Client: A tyrosine is the only aromatic residue at this site on my target, a CoA-binding domain-containing protein.

The target sequence: MRTAQQILADSAVIAVVGASRDPRKAAHGVPLQMQQYGWRIIPVNPTVDELFGERAYATLADIPHPVDLVDVFRPAADAVQVVRDAAAIGAPAVWLQLGIVSAEARRIAEEAGMDYVEDRCLIVERAAAGLTRLS

The starting minibinder: SEEFLKKFKKLAEEFREEGLINEKAKAVMIELVENGIKGRFSSKYILELVLYFIKIYRQELKELGEDEKIAEEKKKEVKARVSELFEEEIEKE

Computed backbone of the complex, before any changes:
């Protein structure tokens, strides 16, 4: 089981479920900040066609290439299905953002052999570890 | 705001001078606030990120041998003073 910082260090492509077009929301600013540090962000939100200069997809299954990490900005009740969807596409890890905790989501991820993180923020873990993907 | 960032940088340097955080932790805390302001995060959310960082920073120091009572006292003081500074900014929003 990899640590949160190991998962980030190994990741290049992050799918963000619940990515938001509202610039004042964490679901907008967090993925944008990760992109500014060199991660590729794939927005997953059925209500938008494009975000962060990337094509957005309605579901994880619609993404036409592998992803290294599924980052979740959805309430805990919705996170269970997102974890099932992440498992179905073969994602190696799933990450529930700060304040999102689900014992059921953890159980499903672990049974599927996925690394699991909850109640943590990508940009805090990046900053604390000093990680960047910029040359 | 730029004025708030200057106040936060001053507070973070005071923490370092008082031995409450080391130079690396100061730099991370300042980066989180500066990037949060530039990214237009709410002051409440920026505070949440800083408080989360303080928690994991103090946990790491306890794992490296810092006395548990001392670690908890330092965490409590840093969190209280950071929260107090942010209260003014949150009220403006």
């Amino acid at each position: 089981m990899r640590t949160a910082q190991q998962i980030l260090a190994d990741s290049a492509v992050i799918a963000v479920v619940g990515a938001s077009r509202d610039p004042r929301k964490a679901a907008h600013g967090v993925p944008l900040q990760m992109q500014q540090y060199g991660w590729r962000i794939i927005p997953v939100n059925p209500t938008v066609d494009e975000l962060f200069g990337e094509r957005a997809y309605a579901t994880l299954a619609d993404i036409p290439h592998p992803v290294d990490l599924v980052d979740v900005f959805r309430p805990a009740a919705d996170a269970v299905q997102v974890v099932r969807d992440a498992a179905a596409i073969g994602a190696p890890a799933v990450w529930l953002q700060l304040g999102i905790v689900s014992a059921e989501a953890r159980r499903i991820a672990e049974e599927a052999g996925m690394d699991y993180v909850e109640d943590r923020c990508l940009i805090v873990e990046r900053a604390a570890a000093g990680l960047t993907r910029l040359s | 705001s730029e004025e708030f960032l200057k106040k936060f940088k001053k507070l973070a340097e005071e923490f370092r001078e008082e031995g409450l955080i080391n130079e690396k932790a100061k730099a991370v805390m300042i980066e989180l606030v500066e990037n949060g302001i530039k990214g237009r995060f709410s002051s409440k959310y920026i505070l949440e990120l800083v408080l989360y960082f303080i928690k994991i920073y103090r946990q790491e120091l306890k794992e490296l041998g810092e006395d548990e009572k001392i670690a908890e006292e330092k965490k409590k003081e840093v969190k209280a003073r950071v929260s107090e500074l942010f209260e003014e900014e949150i009220e403006k929003e």

Consultant: Every structure and outcome here is a computed prediction, and none is a measurement. The binder's second and third helices cover a nonpolar patch around the target's Ile123, Val124, Ala127 and Ala128, bordered by its Arg126 and that tyrosine, Tyr37. All substitutions are in the binder.

Client: Take isoleucine 37 to leucine, tyrosine 45 to leucine and phenylalanine 53 to tyrosine. The isoleucine has no steady contact, the tyrosine touches target Ala26 and Val30, and the phenylalanine covers Val124 and Ala128. Gain or loss?

Consultant: A predicted gain, so this becomes the parent sequence. Binder Tyr53 keeps both partners, Leu45 keeps only Ala26, and Leu37 stays unengaged. Binder Lys24 now hydrogen-bonds to the target's Ala128 backbone, and Leu32 reaches target Ala127. Those additions may help, but no single substitution can take the credit.

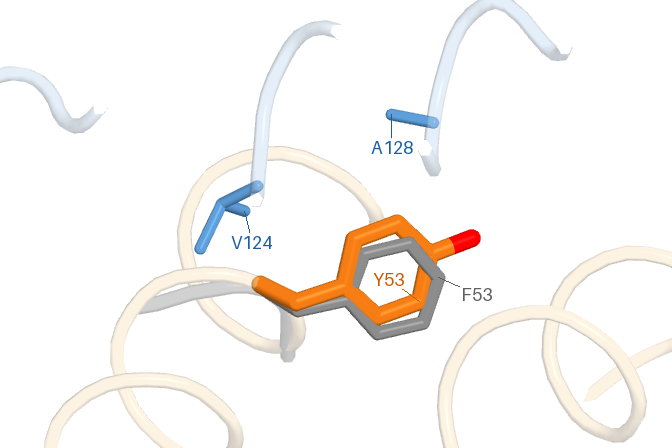
Phenylalanine 53 to tyrosine beside target Val124 and Ala128, with the old side chain gray, the new orange and the target blue. Throughout, dashed lines are the polar contacts of just the one model drawn; only those that persist from model to model count as bonds in the text.

Client: Can valine 28 to isoleucine, asparagine 35 to arginine and glycine 36 to tyrosine out-bind that parent? The valine touches target Ala127 and Ala128, the asparagine meets Gln33 and hydrogen-bonds to Tyr37, and the glycine grazes Gln33.

Consultant: No, the variant is predicted to fall far short. Binder Ile28 keeps its partners, Arg35 bonds to target Gln33 and Gln36 instead, and Tyr36 lies against target Gln33 and Ile123. Binder Phe41 and Leu49 both lose Ile123, suggesting that the new ring displaces them.

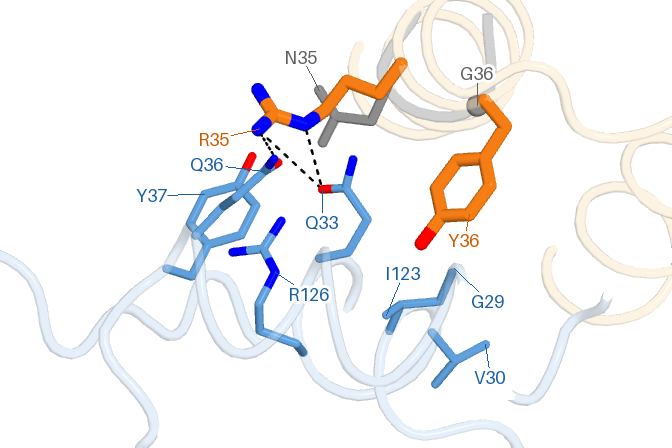
Asparagine 35 to arginine and glycine 36 to tyrosine, with target Gln33, Gln36, Tyr37 and Ile123.

Client: My claim is that glycine 36 to lysine with phenylalanine 41 to tryptophan binds better. That loop phenylalanine rests on target Gly29 and Ile123. Agree or disagree?

Consultant: Disagree; predicted binding is far worse. The tryptophan adds target Val30 and the lysine finds no steady partner, while helix 2 loses contacts with target Tyr37, Ala127 and Ala128. The added bulk may shift that helix.

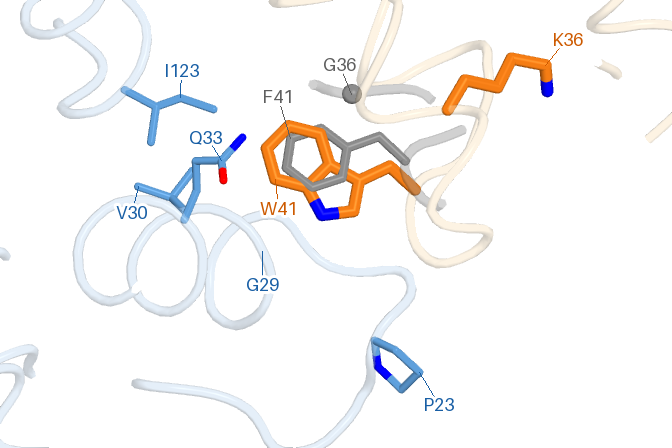
Phenylalanine 41 to tryptophan and glycine 36 to lysine, with target Gly29, Val30, Gln33 and Ile123.

Client: Would asparagine 35 to aspartate, at target Gln33 and Tyr37, plus leucine 45 to phenylalanine, at Ala26, be a gain or a loss?

Consultant: Neither, as modelled, so the parent sequence stays. Aspartate, similar in shape to asparagine, keeps the hydrogen bond to target Tyr37, and phenylalanine adds Val30. Binder Glu31 loses its own bond to Tyr37, so the effects may cancel.

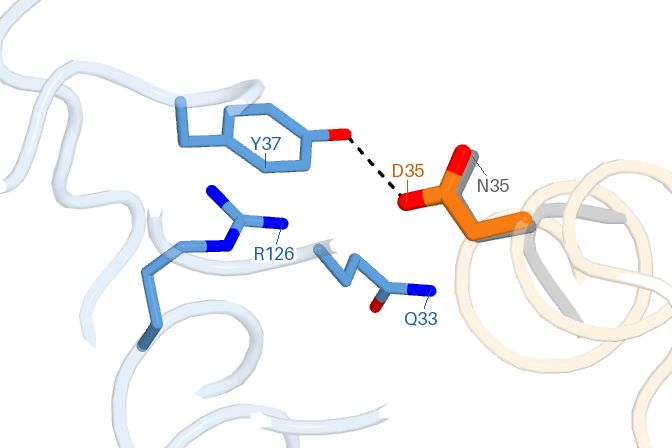
Asparagine 35 to aspartate, with target Gln33, Tyr37 and Arg126.

Client: Can glutamate 31 to isoleucine, leucine 32 to isoleucine and tyrosine 53 to histidine beat the parent? The glutamate bonds to target Tyr37 and Arg126, the leucine touches Val124 and Ala127, and the tyrosine covers Val124 and Ala128.

Consultant: No, it falls far short in the prediction, and the binder sits differently. Both isoleucines only skim the target, and the histidine moves to target Leu98. Losing polar anchoring and nonpolar packing together probably unseats it.

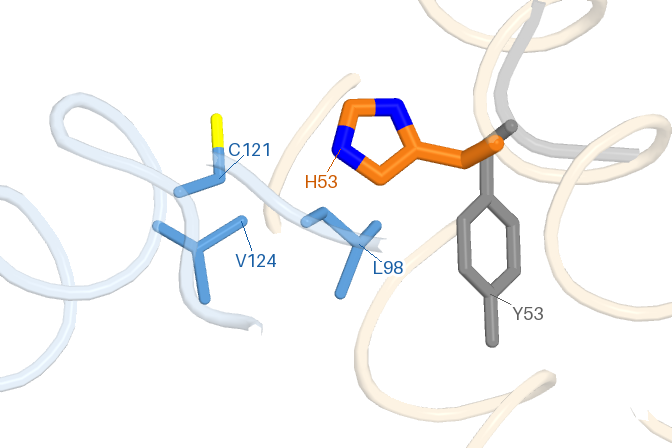
Tyrosine 53 to histidine, with the old binder laid onto the new pose, near target Leu98, Cys121 and Val124.

Client: Suppose I claim an improvement for asparagine 35 to glutamine, at target Gln33 and Tyr37, with tyrosine 53 to isoleucine, at Val124 and Ala128.

Consultant: I disagree; computed binding is far worse. Glutamine touches target Gln33 but misses the Tyr37 bond, and isoleucine hardly reaches Val124. One seems too long for its bond and the other too short to replace a ring, though either could dominate.

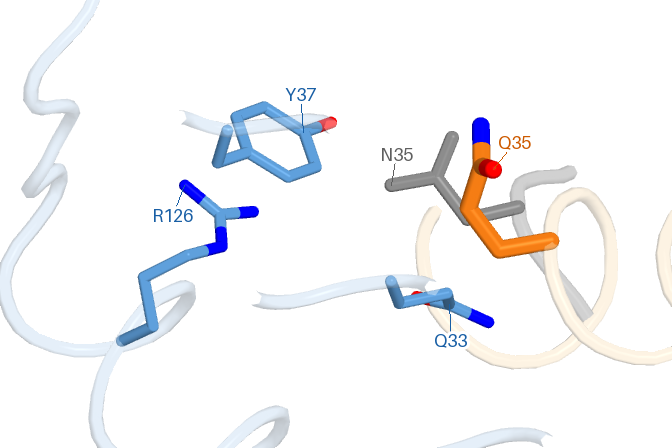
Asparagine 35 to glutamine, with target Gln33, Tyr37 and Arg126.

Client: Consider phenylalanine 41 to glutamine, tyrosine 52 to leucine and isoleucine 56 to glutamate. The phenylalanine covers target Gly29 and Ile123; the tyrosine touches Leu98, Arg120 and Val124 and bonds to Glu125; the isoleucine brushes Val124, Glu125 and Ala128. Gain or loss?

Consultant: A large predicted loss. Leucine retains the packing without the hydrogen bond, and glutamate forms a salt bridge with target Arg120, but glutamine makes only glancing contacts. The new charge pair probably cannot repay lost nonpolar cover.

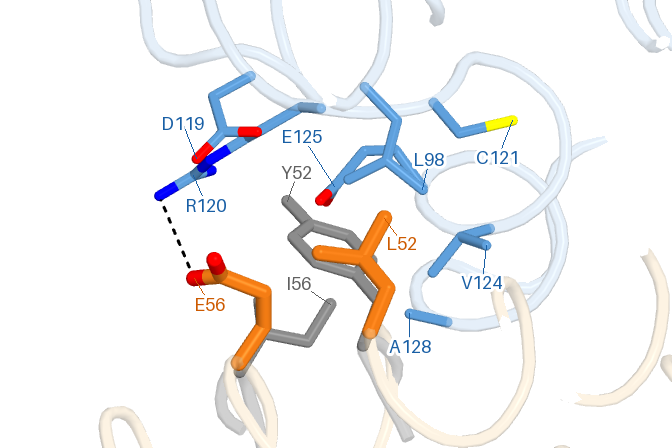
Tyrosine 52 to leucine and isoleucine 56 to glutamate, with target Leu98, Arg120, Val124 and Glu125.

Client: Can glutamate 31 to arginine, leucine 32 to isoleucine and isoleucine 56 to leucine out-bind the parent? The glutamate holds target Tyr37 and Arg126, the leucine meets Val124 and Ala127, and the isoleucine lies loosely by Glu125.

Consultant: No, it is expected to fall far short. All three new side chains make only faint contact. The likely costs are the missing salt bridge and a poorer fit at position 32, where isoleucine branches closer to the backbone.

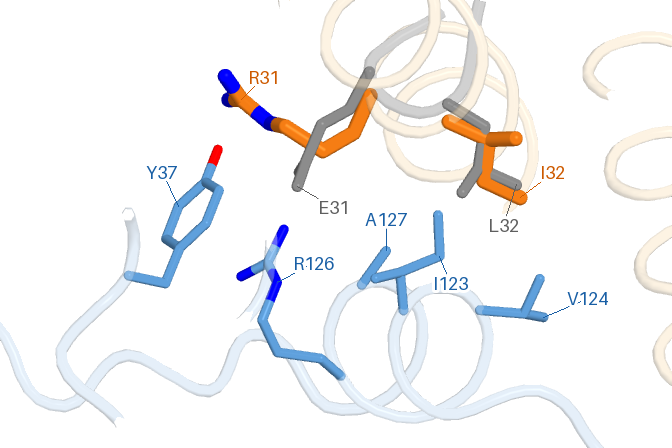
Glutamate 31 to arginine and leucine 32 to isoleucine, with target Tyr37, Val124, Arg126 and Ala127.

Client: Claim: glutamate 31 to arginine, at target Tyr37 and Arg126, binds better when paired with leucine 45 to phenylalanine, at Ala26. Agree?

Consultant: Disagree; modelled binding is worse. Phenylalanine adds target Val30, but arginine puts a positive charge beside target Arg126. Since the same phenylalanine appears in a variant that ties, trading attraction for repulsion is the likelier cause.

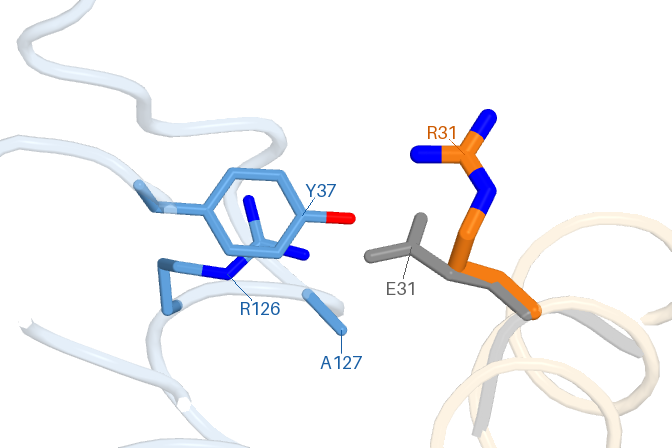
Glutamate 31 to arginine, with target Tyr37, Arg126 and Ala127.

Client: What about valine 28 to lysine, at target Ala127 and Ala128, phenylalanine 41 to glutamine, at Gly29 and Ile123, and leucine 45 to tyrosine, at Ala26? Gain or loss?

Consultant: A large predicted loss. The binder cannot be placed reliably, so there are no contacts to interpret. Putting polar side chains at two nonpolar contact points is a plausible cause.

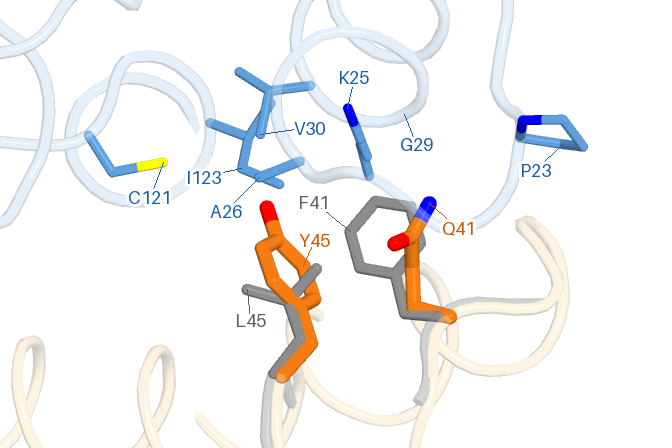
Leucine 45 to tyrosine and phenylalanine 41 to glutamine, laid onto the earlier pose, near target Ala26, Gly29 and Ile123.

Client: Can leucine 32 to valine, leucine 49 to valine and lysine 55 to arginine do better? The first leucine touches target Val124 and Ala127, the second Cys121, Ile123 and Val124, and the lysine grazes Asp119.

Consultant: No, predicted binding falls far short. Arginine gains a salt bridge to target Asp119, but binder Val32 scarcely reaches the target and Val49 keeps only Val124. Valines appear too short to fill this nonpolar centre.

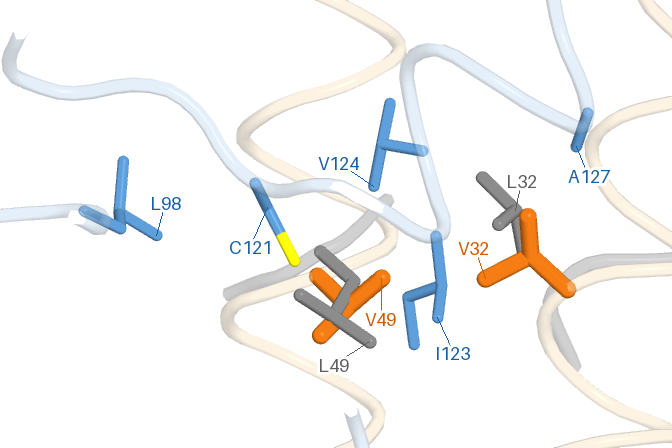
Leucine 49 to valine and leucine 32 to valine, with target Cys121, Ile123, Val124 and Ala127.

Client: I propose that leucine 32 to phenylalanine, at target Val124 and Ala127, with leucine 45 to methionine, at Ala26, binds better. Agree?

Consultant: Disagree; it is computed to bind far worse. Both positions keep their partners, yet binder Val28, Glu48 and Leu49 lose target Ala128, Leu98 and Ile123, respectively. The larger ring may prop the surfaces apart.

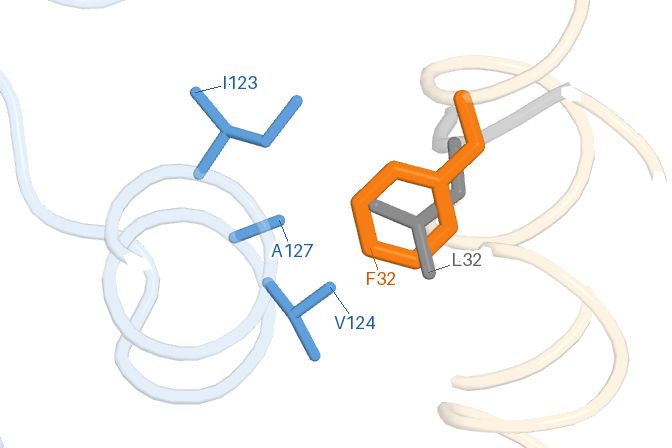
Leucine 32 to phenylalanine, with target Ile123, Val124 and Ala127.

Client: Would tyrosine 52 to alanine with isoleucine 56 to leucine be a gain or a loss? The tyrosine contacts target Leu98, Arg120, Val124 and Glu125, while the isoleucine only brushes the surface.

Consultant: A predicted gain, and this becomes the parent sequence. Alanine keeps only target Leu98, leucine settles against Glu125, and binder Lys55 forms a salt bridge with target Asp119. Removing the ring may let this stretch of helix 3 sit better, though the two substitutions cannot be separated.

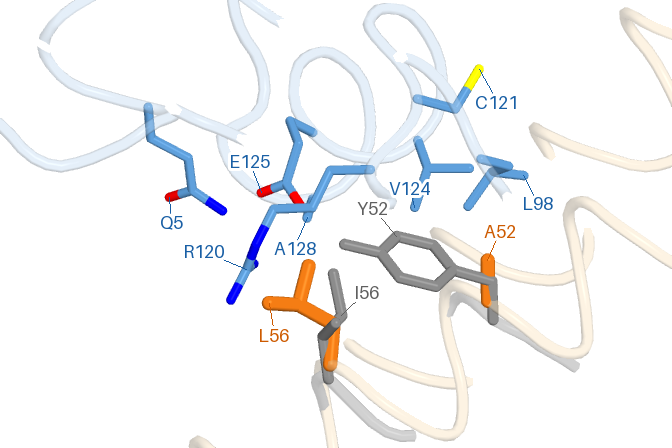
Tyrosine 52 to alanine and isoleucine 56 to leucine, with target Leu98, Arg120, Val124 and Glu125.

Client: Can lysine 24 to arginine, valine 28 to isoleucine and glutamate 48 to methionine out-bind this new parent? The lysine bonds to the target's Ala128 backbone, the valine touches Ala127 and Ala128, and the glutamate leans on Leu98.

Consultant: No, the prediction is a tie, and the parent stays. Each replacement repeats the old contacts, and binder Ala52 adds target Val124. The new side chains presumably do the same jobs.

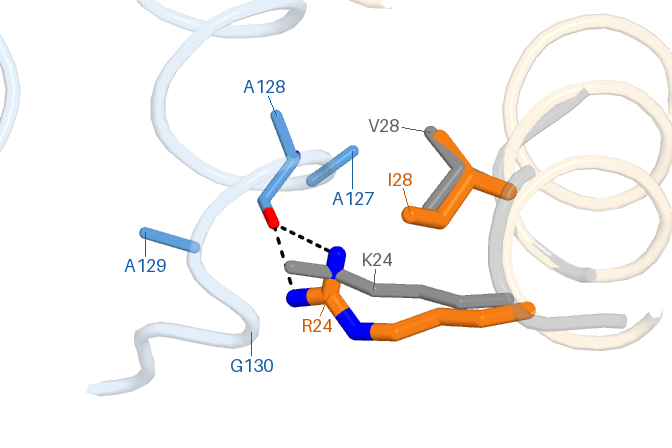
Valine 28 to isoleucine and lysine 24 to arginine, with target Ala127 and Ala128.

Client: Claim: glutamate 31 to asparagine, at target Tyr37 and Arg126, leucine 32 to isoleucine, at Ala127, and alanine 52 to glycine, at Leu98, improve binding. Agree or disagree?

Consultant: Disagree; expected binding is far worse. Asparagine hydrogen-bonds to target Arg126, without the salt bridge or the Tyr37 bond. Isoleucine keeps target Ala127, while glycine gives up Leu98. Weaker anchoring and a more flexible helix may both contribute.

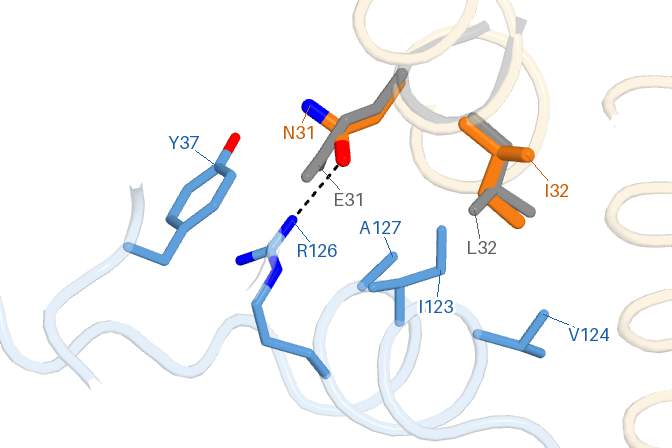
Glutamate 31 to asparagine and leucine 32 to isoleucine, with target Tyr37, Arg126 and Ala127.

Client: Is asparagine 35 to valine with leucine 56 to asparagine a gain or a loss? The asparagine bonds to target Tyr37, and the leucine rests on Glu125.

Consultant: A predicted loss. Valine touches target Gln33 but has no side-chain group to bond with Tyr37. The new asparagine shifts to target Arg120, and binder Glu48 loses target Leu98. The missing bond and altered packing probably share the blame.

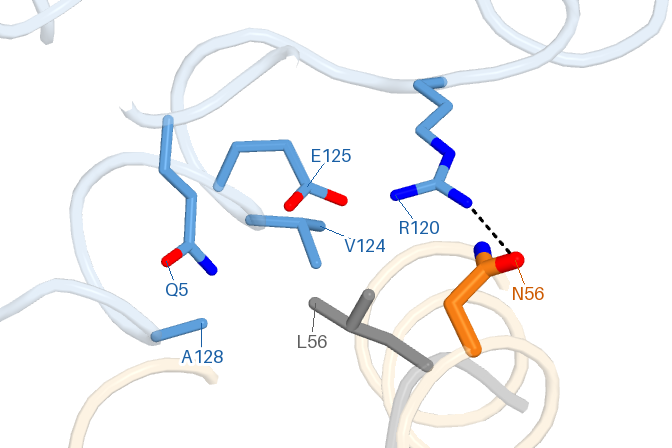
Leucine 56 to asparagine, with target Arg120 and Glu125.

Client: Which design is best overall?

Consultant: The one carrying binder Leu37, Leu45, Ala52, Tyr53 and Leu56. It is predicted to bind far better than the start, with a confidently modelled interface.

Its sequence: SEEFLKKFKKLAEEFREEGLINEKAKAVMIELVENGLKGRFSSKLILELVLAYIKLYRQELKELGEDEKIAEEKKKEVKARVSELFEEEIEKE

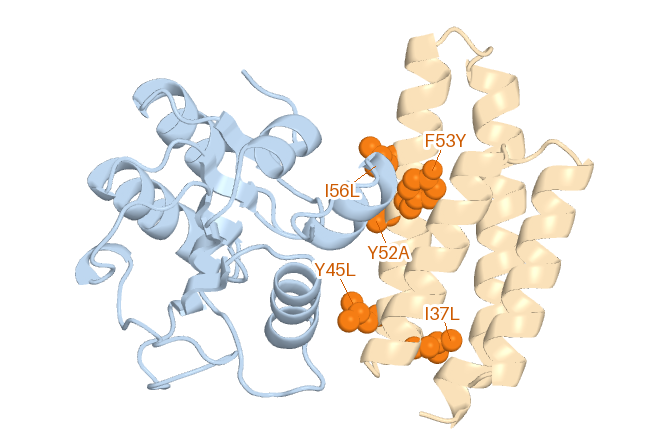
The final complex, with the target pale blue, the binder pale orange and side chains that differ from the start as orange spheres.

Client: So what does this target want from a binder?

Consultant: The predictions favor closely sized nonpolar side chains in the centre: binder Val28 and Leu32 on target Ala127, Phe41 and Leu49 on target Ile123, and an aromatic ring at 53 over target Val124 and Ala128. At the rim, they favor glutamate at 31 for target Arg126 and Tyr37, a short hydrogen-bonding residue at 35, and positive side chains at 24 and 55 for the target's Ala128 backbone and Asp119. Alanine at 52 is favored together with leucine at 56.

They disfavor positive charge at 31, shorter, bulkier or differently branched replacements for the central leucines, large residues at 36, and glutamine or tryptophan at 41. Because the substitutions come in groups, each of these preferences is an inference. Across the variants, a new contact at the rim is not predicted to make up for disturbed packing in the centre.